Antibody Fv mutations against sulfur reduction protein DsrE

The target was sulfur reduction protein DsrE from Gammaproteobacteria, possibly just one domain of it: MTISNTKKDILVFAISDHAEAMRVAAGLTIFGHRVSCIFVDRHIEENAETIENAELLELCEIEPLSILDDANMQQIDQVQFRAELDKSNHILTI

The starting Fv, numbered sequentially along each chain (H: marks heavy, L: light, and unprefixed residues are the target's): VH: QVQLQQWGAGLLKPSETLSLTCAVYGGSGNSFSLSWIRQPPGKGLEWIGEIKQSGKTYYNPSLKSRVTISVDTSKNQFSLKLSSVTAADTAVYYCARLIRGVFRKHLDNWGQGTLVTVSS VL: DVVMTQSPLSLPVTPGEPASISCRSSQSLLGSSGRSYLDWYLQKPGQSPQLLIYLASNRASGVPDRFSGSGSGTDFTLKISRVEAEDVGVYYCMQTKNKLFTFGQGTKVEIK

The two are predicted to dock like this:
């Protein structure tokens, strides 16, 4: 396994485990990467874990994006979605 | 630590264009949104508008015909222009970072404020 | 526009005593998740505003626990359990439910 400490542009897709996706995105930012986080498949359940990890995203200055219409997050269309893909060095699906 | 610094001309004549700049320093390198807010002397706060990381803007309808907010992303510098000013536009003008979270949005860091006076 | 109405507009206080500020909105601030999109800001003399409370009842980081927020929908209250001299300034409620953010008129808290 090759370990790299080079700064990367990383896209985290939050699909099946929203709380874990947020935690991973925050961790990658703390480790020095530029991170985008996109929520793609459903509205985020509000519970203790998702609230805590949403606060981690804010501390890491990650503005979350959503495919779905959302009251707080910026909704992105397919053109913007493709743009996020194109600028990313790595994609994580969680 | 994120810091916001403001500058621009503080004295205008009626019909001139207000022009202010806000520079954002520090942070993680991730994108953010920015708002402008004003406060007439001795009065309350009025939200002027915002610009998102995409460059999209939304303006207070009461000011929309005279307001332009723009960004120079290479410098993390944001501009407010308000055309055709009158004495009613005399206020302290603030820029503030808008945090857009999963479950909330709020104004977390504010610039130091710039007094703009409109007089003949 | 969502109109935010604060009372009182002026609140002289004695240090050590409690204080209470009311904020009412012309429209419900309740979102689909059951949260109310109402923040409280404090502007100390000569300073820029600073966030105290978000989503009606959550204290922002570094805010003392003598500050508490309550309420839902259209009626909200900020309480200071024991006022300290450093708490003087103008308190604003603000709604973020809609794209157009609107503030209350402000409540000036001062030592009497």
């Amino acid at each position: 396994m090759t370990i790299s400490n080079t700064k990367k542009d990383i896209l985290v897709f939050a699909i099946s485990d929203h709380a874990e996706a947020m935690r991973v995105a925050a961790g990658l930012t703390i480790f020095g990467h530029r991170v985008s986080c996109i929520f793609v498949d459903r509205h985020i359940e509000e519970n203790a874990e998702t609230i805590e990890n949403a606060e981690l995203l804010e501390l890491c200055e990650i503005e979350p994006l959503s495919i779905l219409d959302d009251a707080n997050m910026q909704q992105i269309d397919q053109v913007q979605f493709r743009a996020e893909l194109d600028k990313s060095n790595h994609i994580l699906t969680i | 630590q994120v810091q916001l610094q403001q500058w621009g001309a503080g004295l205008l004549k009626p019909s001139e264009t207000l022009s202010l700049t806000c520079a954002v320093y520090g942070g993680s390198g991730n994108s953010f949104s920015l708002s402008w807010i004003r406060q007439p002397p001795g009065k309350g706060l009025e939200w002027i508008g915002e610009i998102k990381q995409s460059g999209k803007t939304y303006y207070n309808p009461s000011l929309k015909s005279r307001v332009t907010i723009s960004v120079d992303t290479s410098k993390n510098q944001f501009s407010l222009k308000l055309s055709s000013v009158t004495a009613a536009d005399t206020a302290v003008y603030y820029c503030a970072r808008l945090i857009r979270g999963v479950f909330r949005k709020h104004l977390d860091n504010w610039g130091q404020g710039t007094l703009v006076t409109v007089s003949s | 526009d969502v109109v935010m109405t604060q009372s009182p507009l002026s609140l002289p206080v004695t240090p050590g005593e409690p204080a209470s500020i009311s904020c009412r909105s012309s429209q419900s601030l309740l979102g689909s998740s059951g949260r109310s999109y109402l923040d409280w800001y404090l502007q100390k003399p000569g300073q820029s505003p600073q966030l105290l409370i978000y989503l009606a009842s959550n204290r922002a980081s570094g805010v003392p626990d003598r500050f508490s927020g309550s309420g839902s929908g259209t009626d909200f209250t900020l309480k200071i359990s024991r006022v300290e001299a450093e708490d003087v300034g103008v308190y604003y409620c603000m709604q973020t439910k809609n794209k157009l953010f609107t503030f209350g008129q402000g409540t000036k808290v001062e030592i009497k």

Nothing was measured in a lab; every structure and every effect below came from a computer model's prediction.

1. Carrying L:R35→H, the Fv was predicted to bind more strongly than the starting design, the initial template. In CDR-L1, L:R35 had lain against E46, a target loop residue, and formed a salt bridge with it. Histidine kept the contact and made a hydrogen bond instead, while H:N30 picked up a contact with I62. E46 apparently did not need a full positive charge opposite it, and a compact, less flexible hydrogen-bonding ring may have fitted better. This candidate became the template.

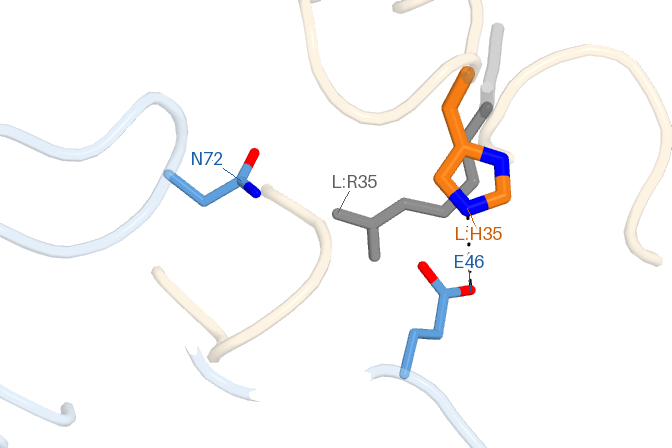
L:R35→H near E46 and N72, with the old side chain in gray, the new one in orange and target residues in blue. Dashes in these pictures mark polar contacts in a single prediction; the text goes by what most predictions agree on, which may be fewer bonds.

2. H:S33→D + H:R104→N was strongly unfavorable for predicted binding. H:S33 in CDR-H1 had hydrogen-bonded to E63 through both backbone and side chain, and H:R104 in CDR-H3 had formed a salt bridge with E58 on a target helix. The model could not place this candidate reliably, so its new contacts were unknown. Aspartate could have repelled E63, and asparagine lacked the charge and reach to pair with E58 as arginine had. Either could have done the damage, and both were dropped.

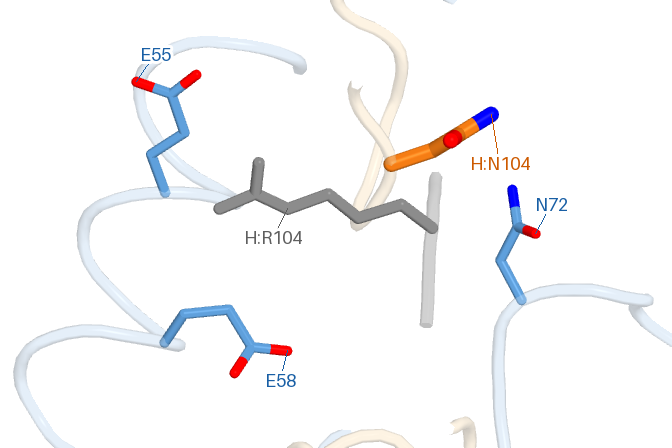
H:R104→N, shown with E55, E58 and N72.

3. With H:I99→F, the prediction was an improvement on the template. Isoleucine at this CDR-H3 position had rested against E58 alone, whereas phenylalanine reached both E58 and E63. Glutamates have nonpolar stems, and a broad ring can cover them, which plausibly helped here. Elsewhere, H:S54 gained a hydrogen bond to Q80, H:R100 met Q74, and H:F103 met E45. CDR-H1 gave a little back, losing the H:S28 backbone bond to E61 and the H:N30 contacts with T29 and I62. The phenylalanine joined L:H35 in the template.

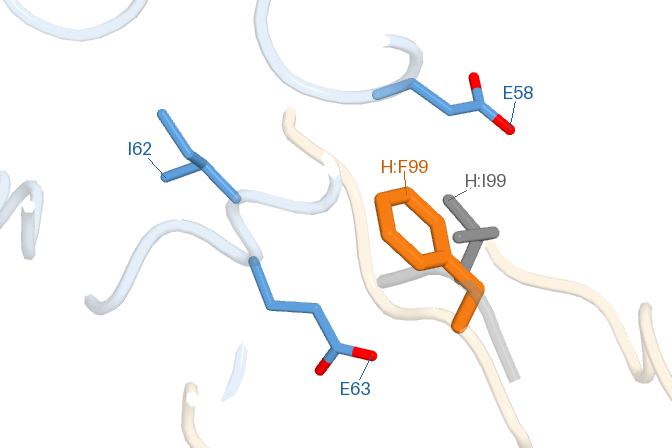
H:I99→F, shown with E58, I62 and E63.

4. Carrying L:Y37→N, the Fv was expected to be a much weaker binder than the template. The CDR-L1 tyrosine had both leaned on N72 and hydrogen-bonded to it. Asparagine only grazed A71 and N72. H:R100 gained a backbone bond to E63, but H:S54 lost its bond to Q80. Asparagine can hydrogen-bond perfectly well, so the likely problem was reach: the tyrosine ring had carried its hydroxyl out to this target loop and supplied contact surface along the way. L:Y37 stayed.

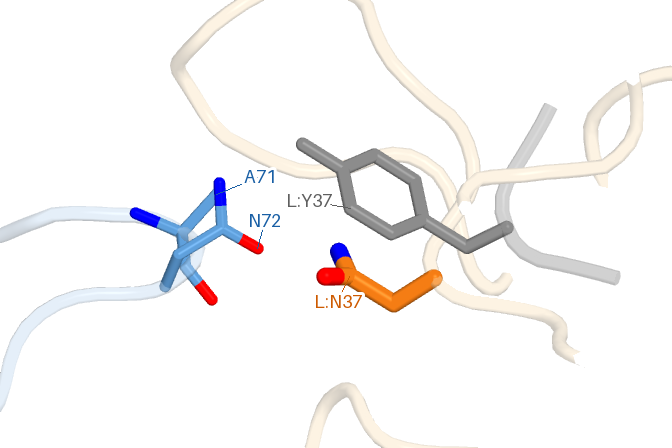
L:Y37→N, shown with A71 and N72.

5. H:L98→F + H:R104→Y was highly unfavorable for modelled binding. Both positions were in CDR-H3, where H:L98 had only brushed E63 and H:R104 had supplied the salt bridge to E58. No dependable complex emerged. Tyrosine could not replace the positive charge, and the larger ring at H:98 might have disturbed the loop, but this pair alone could not separate those explanations. The template was unchanged.

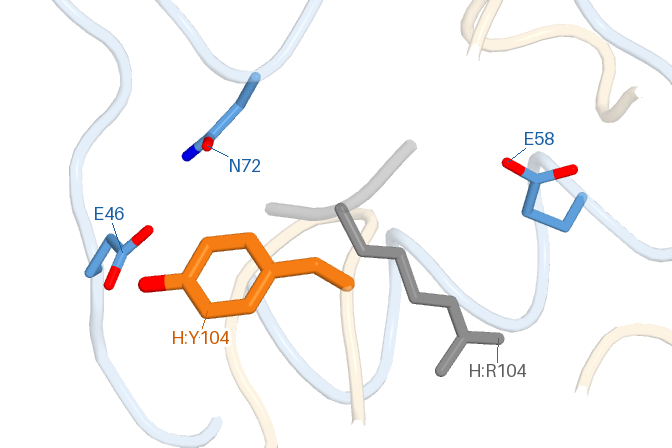
H:R104→Y, shown with E46, E58 and N72.

6. For H:F103→E, the model gave a large regression from the template. This CDR-H3 phenylalanine had nestled among I44, E45 and E46 on a target loop and T50, I51 and A54 on the adjoining helix. The glutamate version had no trustworthy binding pose. The probable cost was twofold: a ring that covered nonpolar surface was gone, and a negative charge was offered to a site that was greasy in the middle and acidic at the rim. H:F103 was retained.

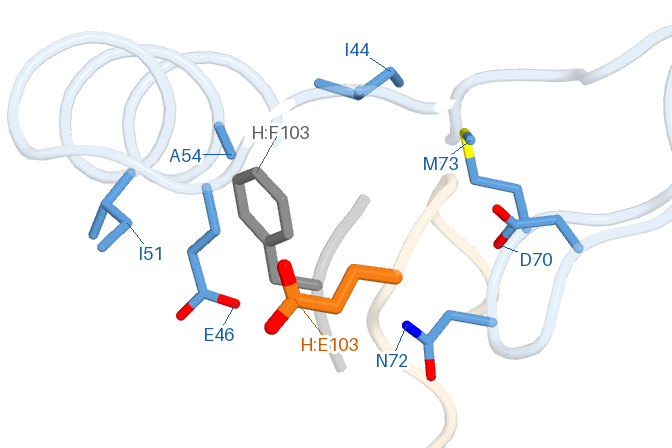
H:F103→E laid onto the template's pose, with I44, E46, I51, A54 and N72 among the surrounding residues.

7. Carrying H:R100→P + H:R104→Y, the Fv probably bound far more weakly than the template. H:R100 in CDR-H3 had hydrogen-bonded to the N72 backbone and lain along N72, M73 and Q74, while H:R104 had paired with E58. Again the model found no convincing way to dock the candidate. Two positive charges had been removed opposite an acidic surface, and proline also restricts the backbone and has no hydrogen bond donor. The proline's own share of the loss could not be judged, and neither mutation was kept.

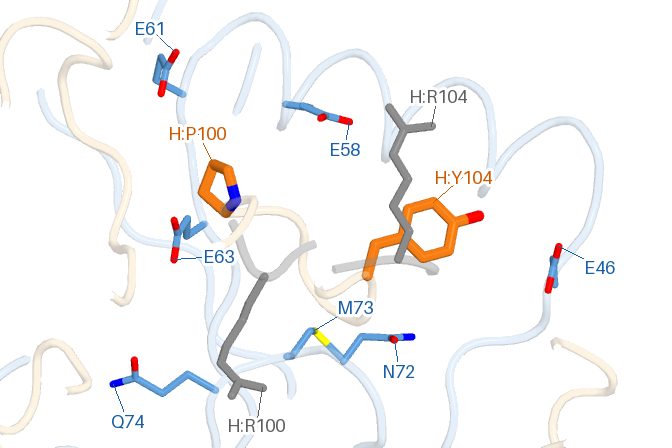
H:R100→P + H:R104→Y laid onto the template's pose, with E58, E63, N72, M73 and Q74 among the residues drawn.

8. H:G101→Q was very unfavorable for predicted binding. The glycine, in the middle of CDR-H3, had made only faint contact with P64, N72 and M73, and with glutamine the complex could not be modelled with confidence. Those light contacts did not explain so large a loss. There may have been no room for a side chain, or the loop may have needed glycine's backbone freedom to position H:V102 and H:F103. The glycine stayed.

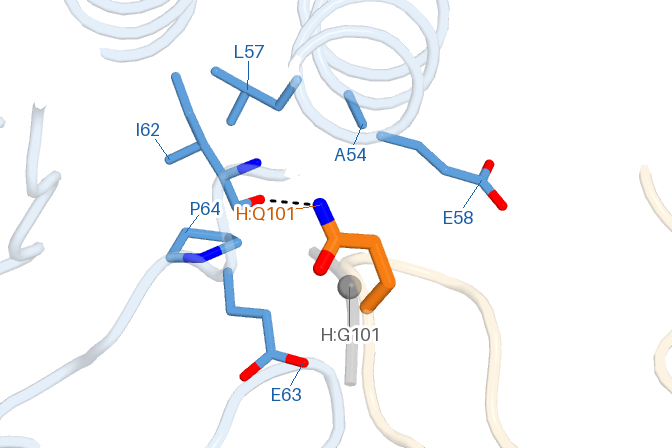
H:G101→Q, shown with A54, L57, E58, I62, E63 and P64.

9. H:R104→Y on its own came out as a steep predicted regression from the template. The arginine that bridged to E58 was gone, and no reliable pose remained. This mutation was therefore enough to account for candidates 5 and 7, without showing that its partners there were harmless. Together with the asparagine in candidate 2, it suggested that a neutral polar group was no substitute for a long cation facing E58. H:R104 was kept.

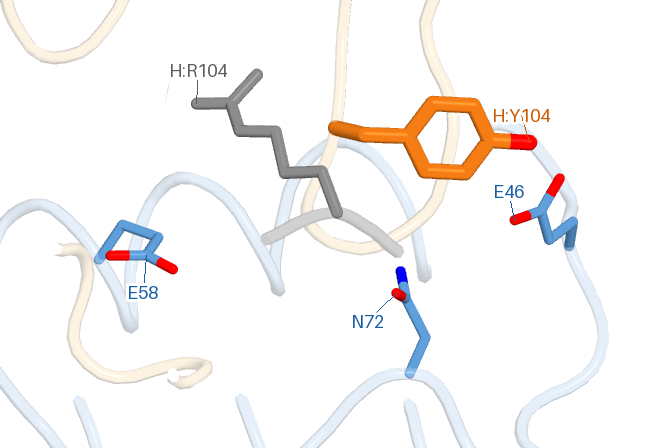
H:R104→Y alone, shown with E46, E58 and N72.

10. Carrying H:K52→Y + H:R100→Q, the Fv was computed to be a weaker binder than the template. Tyrosine at H:52 in CDR-H2 touched Q74, as lysine had. H:Q100 still lay along N72, M73 and Q74, but traded arginine's bond to the N72 backbone for bonds to the P64 and Q74 backbones. H:Q53 gained contact with E63, H:V102 met M73, and H:S54 bonded to Q74, while H:F103 lost E45. The added contacts did not translate into a better prediction. Losing positive charge was one possible reason, though neither mutation could be blamed individually, and both were discarded.

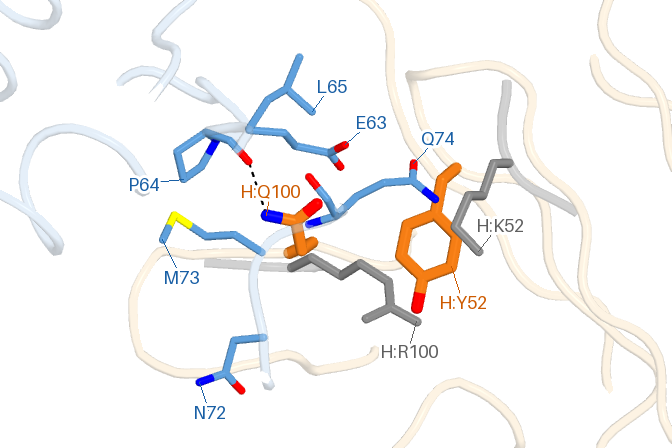
H:K52→Y + H:R100→Q, shown with E63, P64, L65, N72, M73 and Q74.

11. H:K52→E + H:Q53→N was favorable for predicted binding. Glutamate at H:52 kept the contact with Q74 that lysine had made. H:Q53 had had no consistent contact, whereas H:N53 hydrogen-bonded to Q74 through its backbone. Because the new bond used the backbone, the pair may have worked by settling CDR-H2 into a better position, and neither mutation could claim the gain alone. An acid was evidently tolerated here, opposite a neutral glutamine, despite the target's many glutamates. Both mutations entered the template.

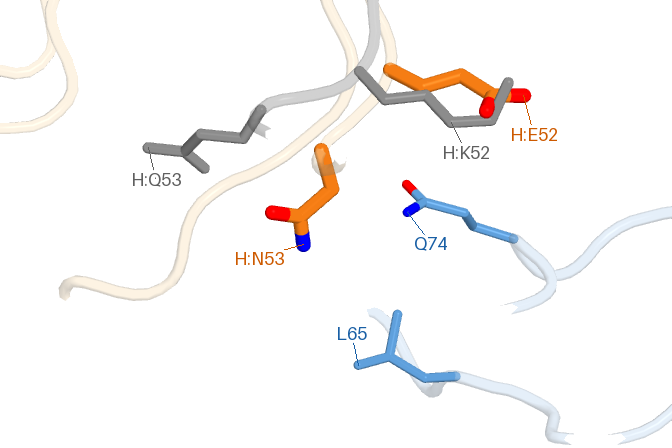
H:K52→E + H:Q53→N, shown with L65 and Q74.

12. With H:R100→H, modelled binding fell below that of the template. Histidine still touched Q74, but the bond to the N72 backbone disappeared and a bond from its own backbone to E63 appeared. H:S33 gained a bond to Q74, while H:V102 lost P64 and H:F103 lost E45. The shorter, mostly neutral side chain seemed to leave the nonpolar tip of CDR-H3 less well seated. The same swap that had helped at L:35 did not transfer, and H:R100 stayed.

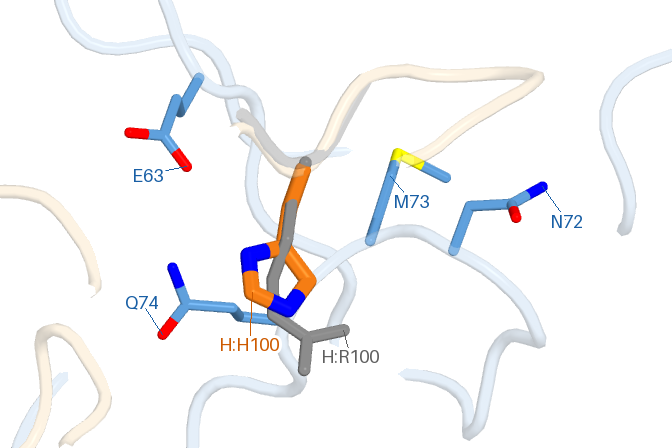
H:R100→H, shown with E63, N72, M73 and Q74.

13. Carrying H:R100→H + L:K99→R, the Fv was likewise predicted to bind more weakly than the template. Neither lysine nor arginine at L:99 in CDR-L3 held a lasting contact with the target. This time H:H100 kept the bond to the N72 backbone, along with the Q74 contact and a backbone bond to E63. H:S33 again bonded to Q74, the H:V102–P64 and H:F103–E45 contacts again vanished, and H:H106 lost its bond to E58. Keeping the N72 bond was thus not enough, which pointed to arginine's length or charge as the useful feature. Neither mutation was adopted.

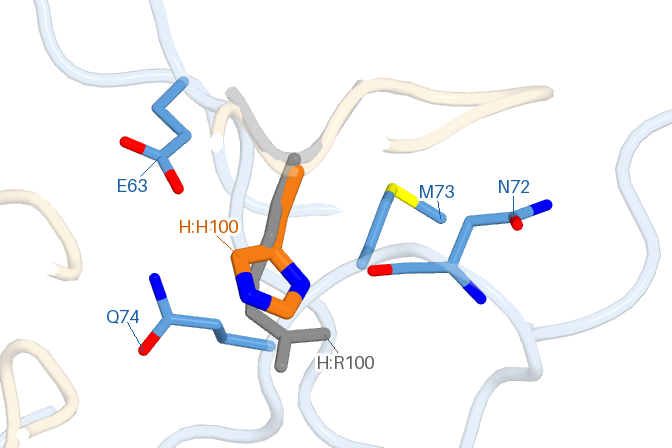
H:R100→H from the candidate that also carried L:K99→R, shown with E63, N72, M73 and Q74.

14. L:G31→K was unfavorable for computed binding. The CDR-L1 glycine had made no regular contact with the target, and lysine merely skimmed A71 without finding an acidic partner. Over on the heavy chain, H:N30 lost its hydrogen bond to the backbone of V35. The local contacts gave no clear cause, although replacing glycine might have altered the loop. Extra positive charge was no benefit in itself, and the template kept L:G31.

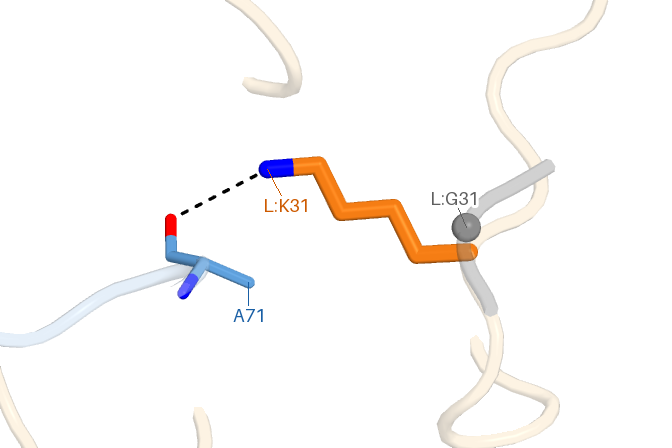
L:G31→K, shown with A71.

15. For H:S31→N, the prediction was essentially no change from the template. Serine at this CDR-H1 position had not engaged the target consistently, while asparagine rested on L65. H:S28 gained a bond to the C60 backbone, H:R97 a salt bridge to E63, and H:R100 a backbone bond to E63. Against that, the H:N30–V35 and H:H106–E58 bonds and the H:V102–P64 contact were lost. The gains and losses apparently cancelled, and the mutation was not carried forward.

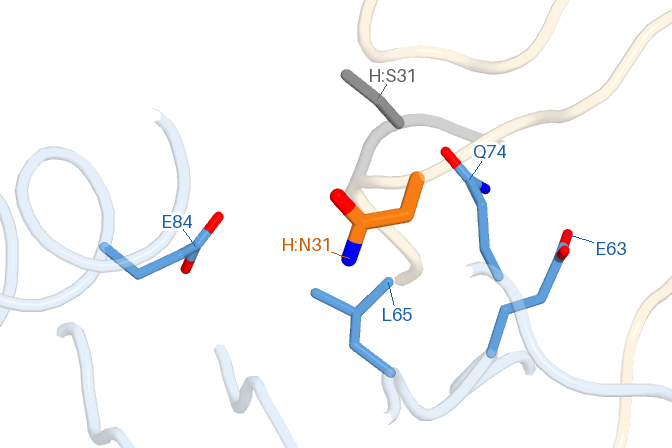
H:S31→N, shown with E63, L65, Q74 and E84.

16. Carrying H:K105→R, the Fv was expected to bind much more weakly than the template. Both side chains at this CDR-H3 position hydrogen-bonded to the A71 backbone, so the direct contact did not explain the drop. H:R97 gained a salt bridge to E63 and H:R100 a contact with N72, but the H:N30–V35 and H:N53–Q74 bonds and the H:F103–E45 contact were lost. Arginine's bulkier head may have nudged the whole Fv out of its best fit. H:K105 stayed.

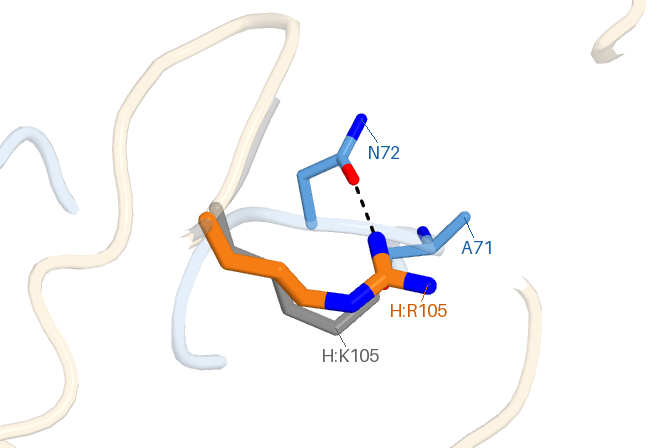
H:K105→R, shown with A71 and N72.

The best design overall was candidate 11, carrying L:R35→H + H:I99→F + H:K52→E + H:Q53→N. Its interface was modelled with confidence, and its predicted binding was far better than that of the starting Fv.

Its sequence was: VH: QVQLQQWGAGLLKPSETLSLTCAVYGGSGNSFSLSWIRQPPGKGLEWIGEIENSGKTYYNPSLKSRVTISVDTSKNQFSLKLSSVTAADTAVYYCARLFRGVFRKHLDNWGQGTLVTVSS VL: DVVMTQSPLSLPVTPGEPASISCRSSQSLLGSSGHSYLDWYLQKPGQSPQLLIYLASNRASGVPDRFSGSGSGTDFTLKISRVEAEDVGVYYCMQTKNKLFTFGQGTKVEIK

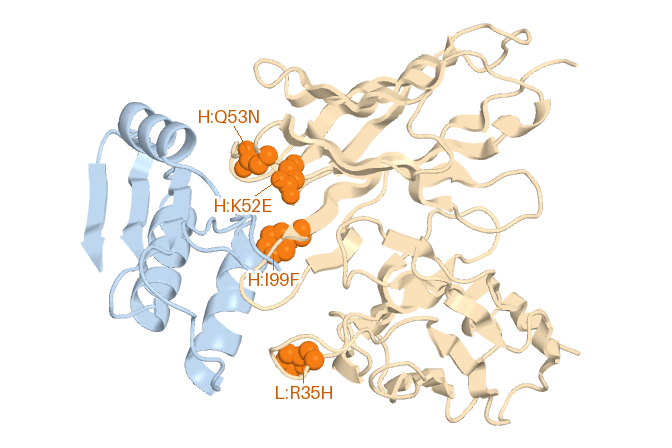
The whole final complex, with the target in pale blue, the binder in pale orange and the side chains that differ from the start as orange spheres.

The predictions favored an interface carried mainly by CDR-H3, with nonpolar residues at its tip. H:V102 sat against M22, F39, I44, A54 and P64, H:F103 filled the site between I44 and I51, and both bonded to N72 through their backbones. Next to them, the model preferred glycine at H:101 and an aromatic ring at H:99 across E58, I62 and E63. Around that core it favored arginine at H:104 for E58, arginine at H:100 along N72 to Q74, and lysine at H:105 for the A71 backbone. H:R97 also paired with E61, though it was never varied.

Outside CDR-H3, the predictions favored tyrosine's reach at L:37 for N72, histidine at L:35 for E46, and the H:E52 and H:N53 pair beside Q74. They argued against an acid in the H:F103 site, neutral replacements for H:R100 or H:R104, a short side chain at L:37, and added bulk at H:101, H:105 or L:31. Although this face of DsrE was rich in glutamate, positive charge appeared to pay only at particular positions, and even a lysine-to-arginine swap could be costly.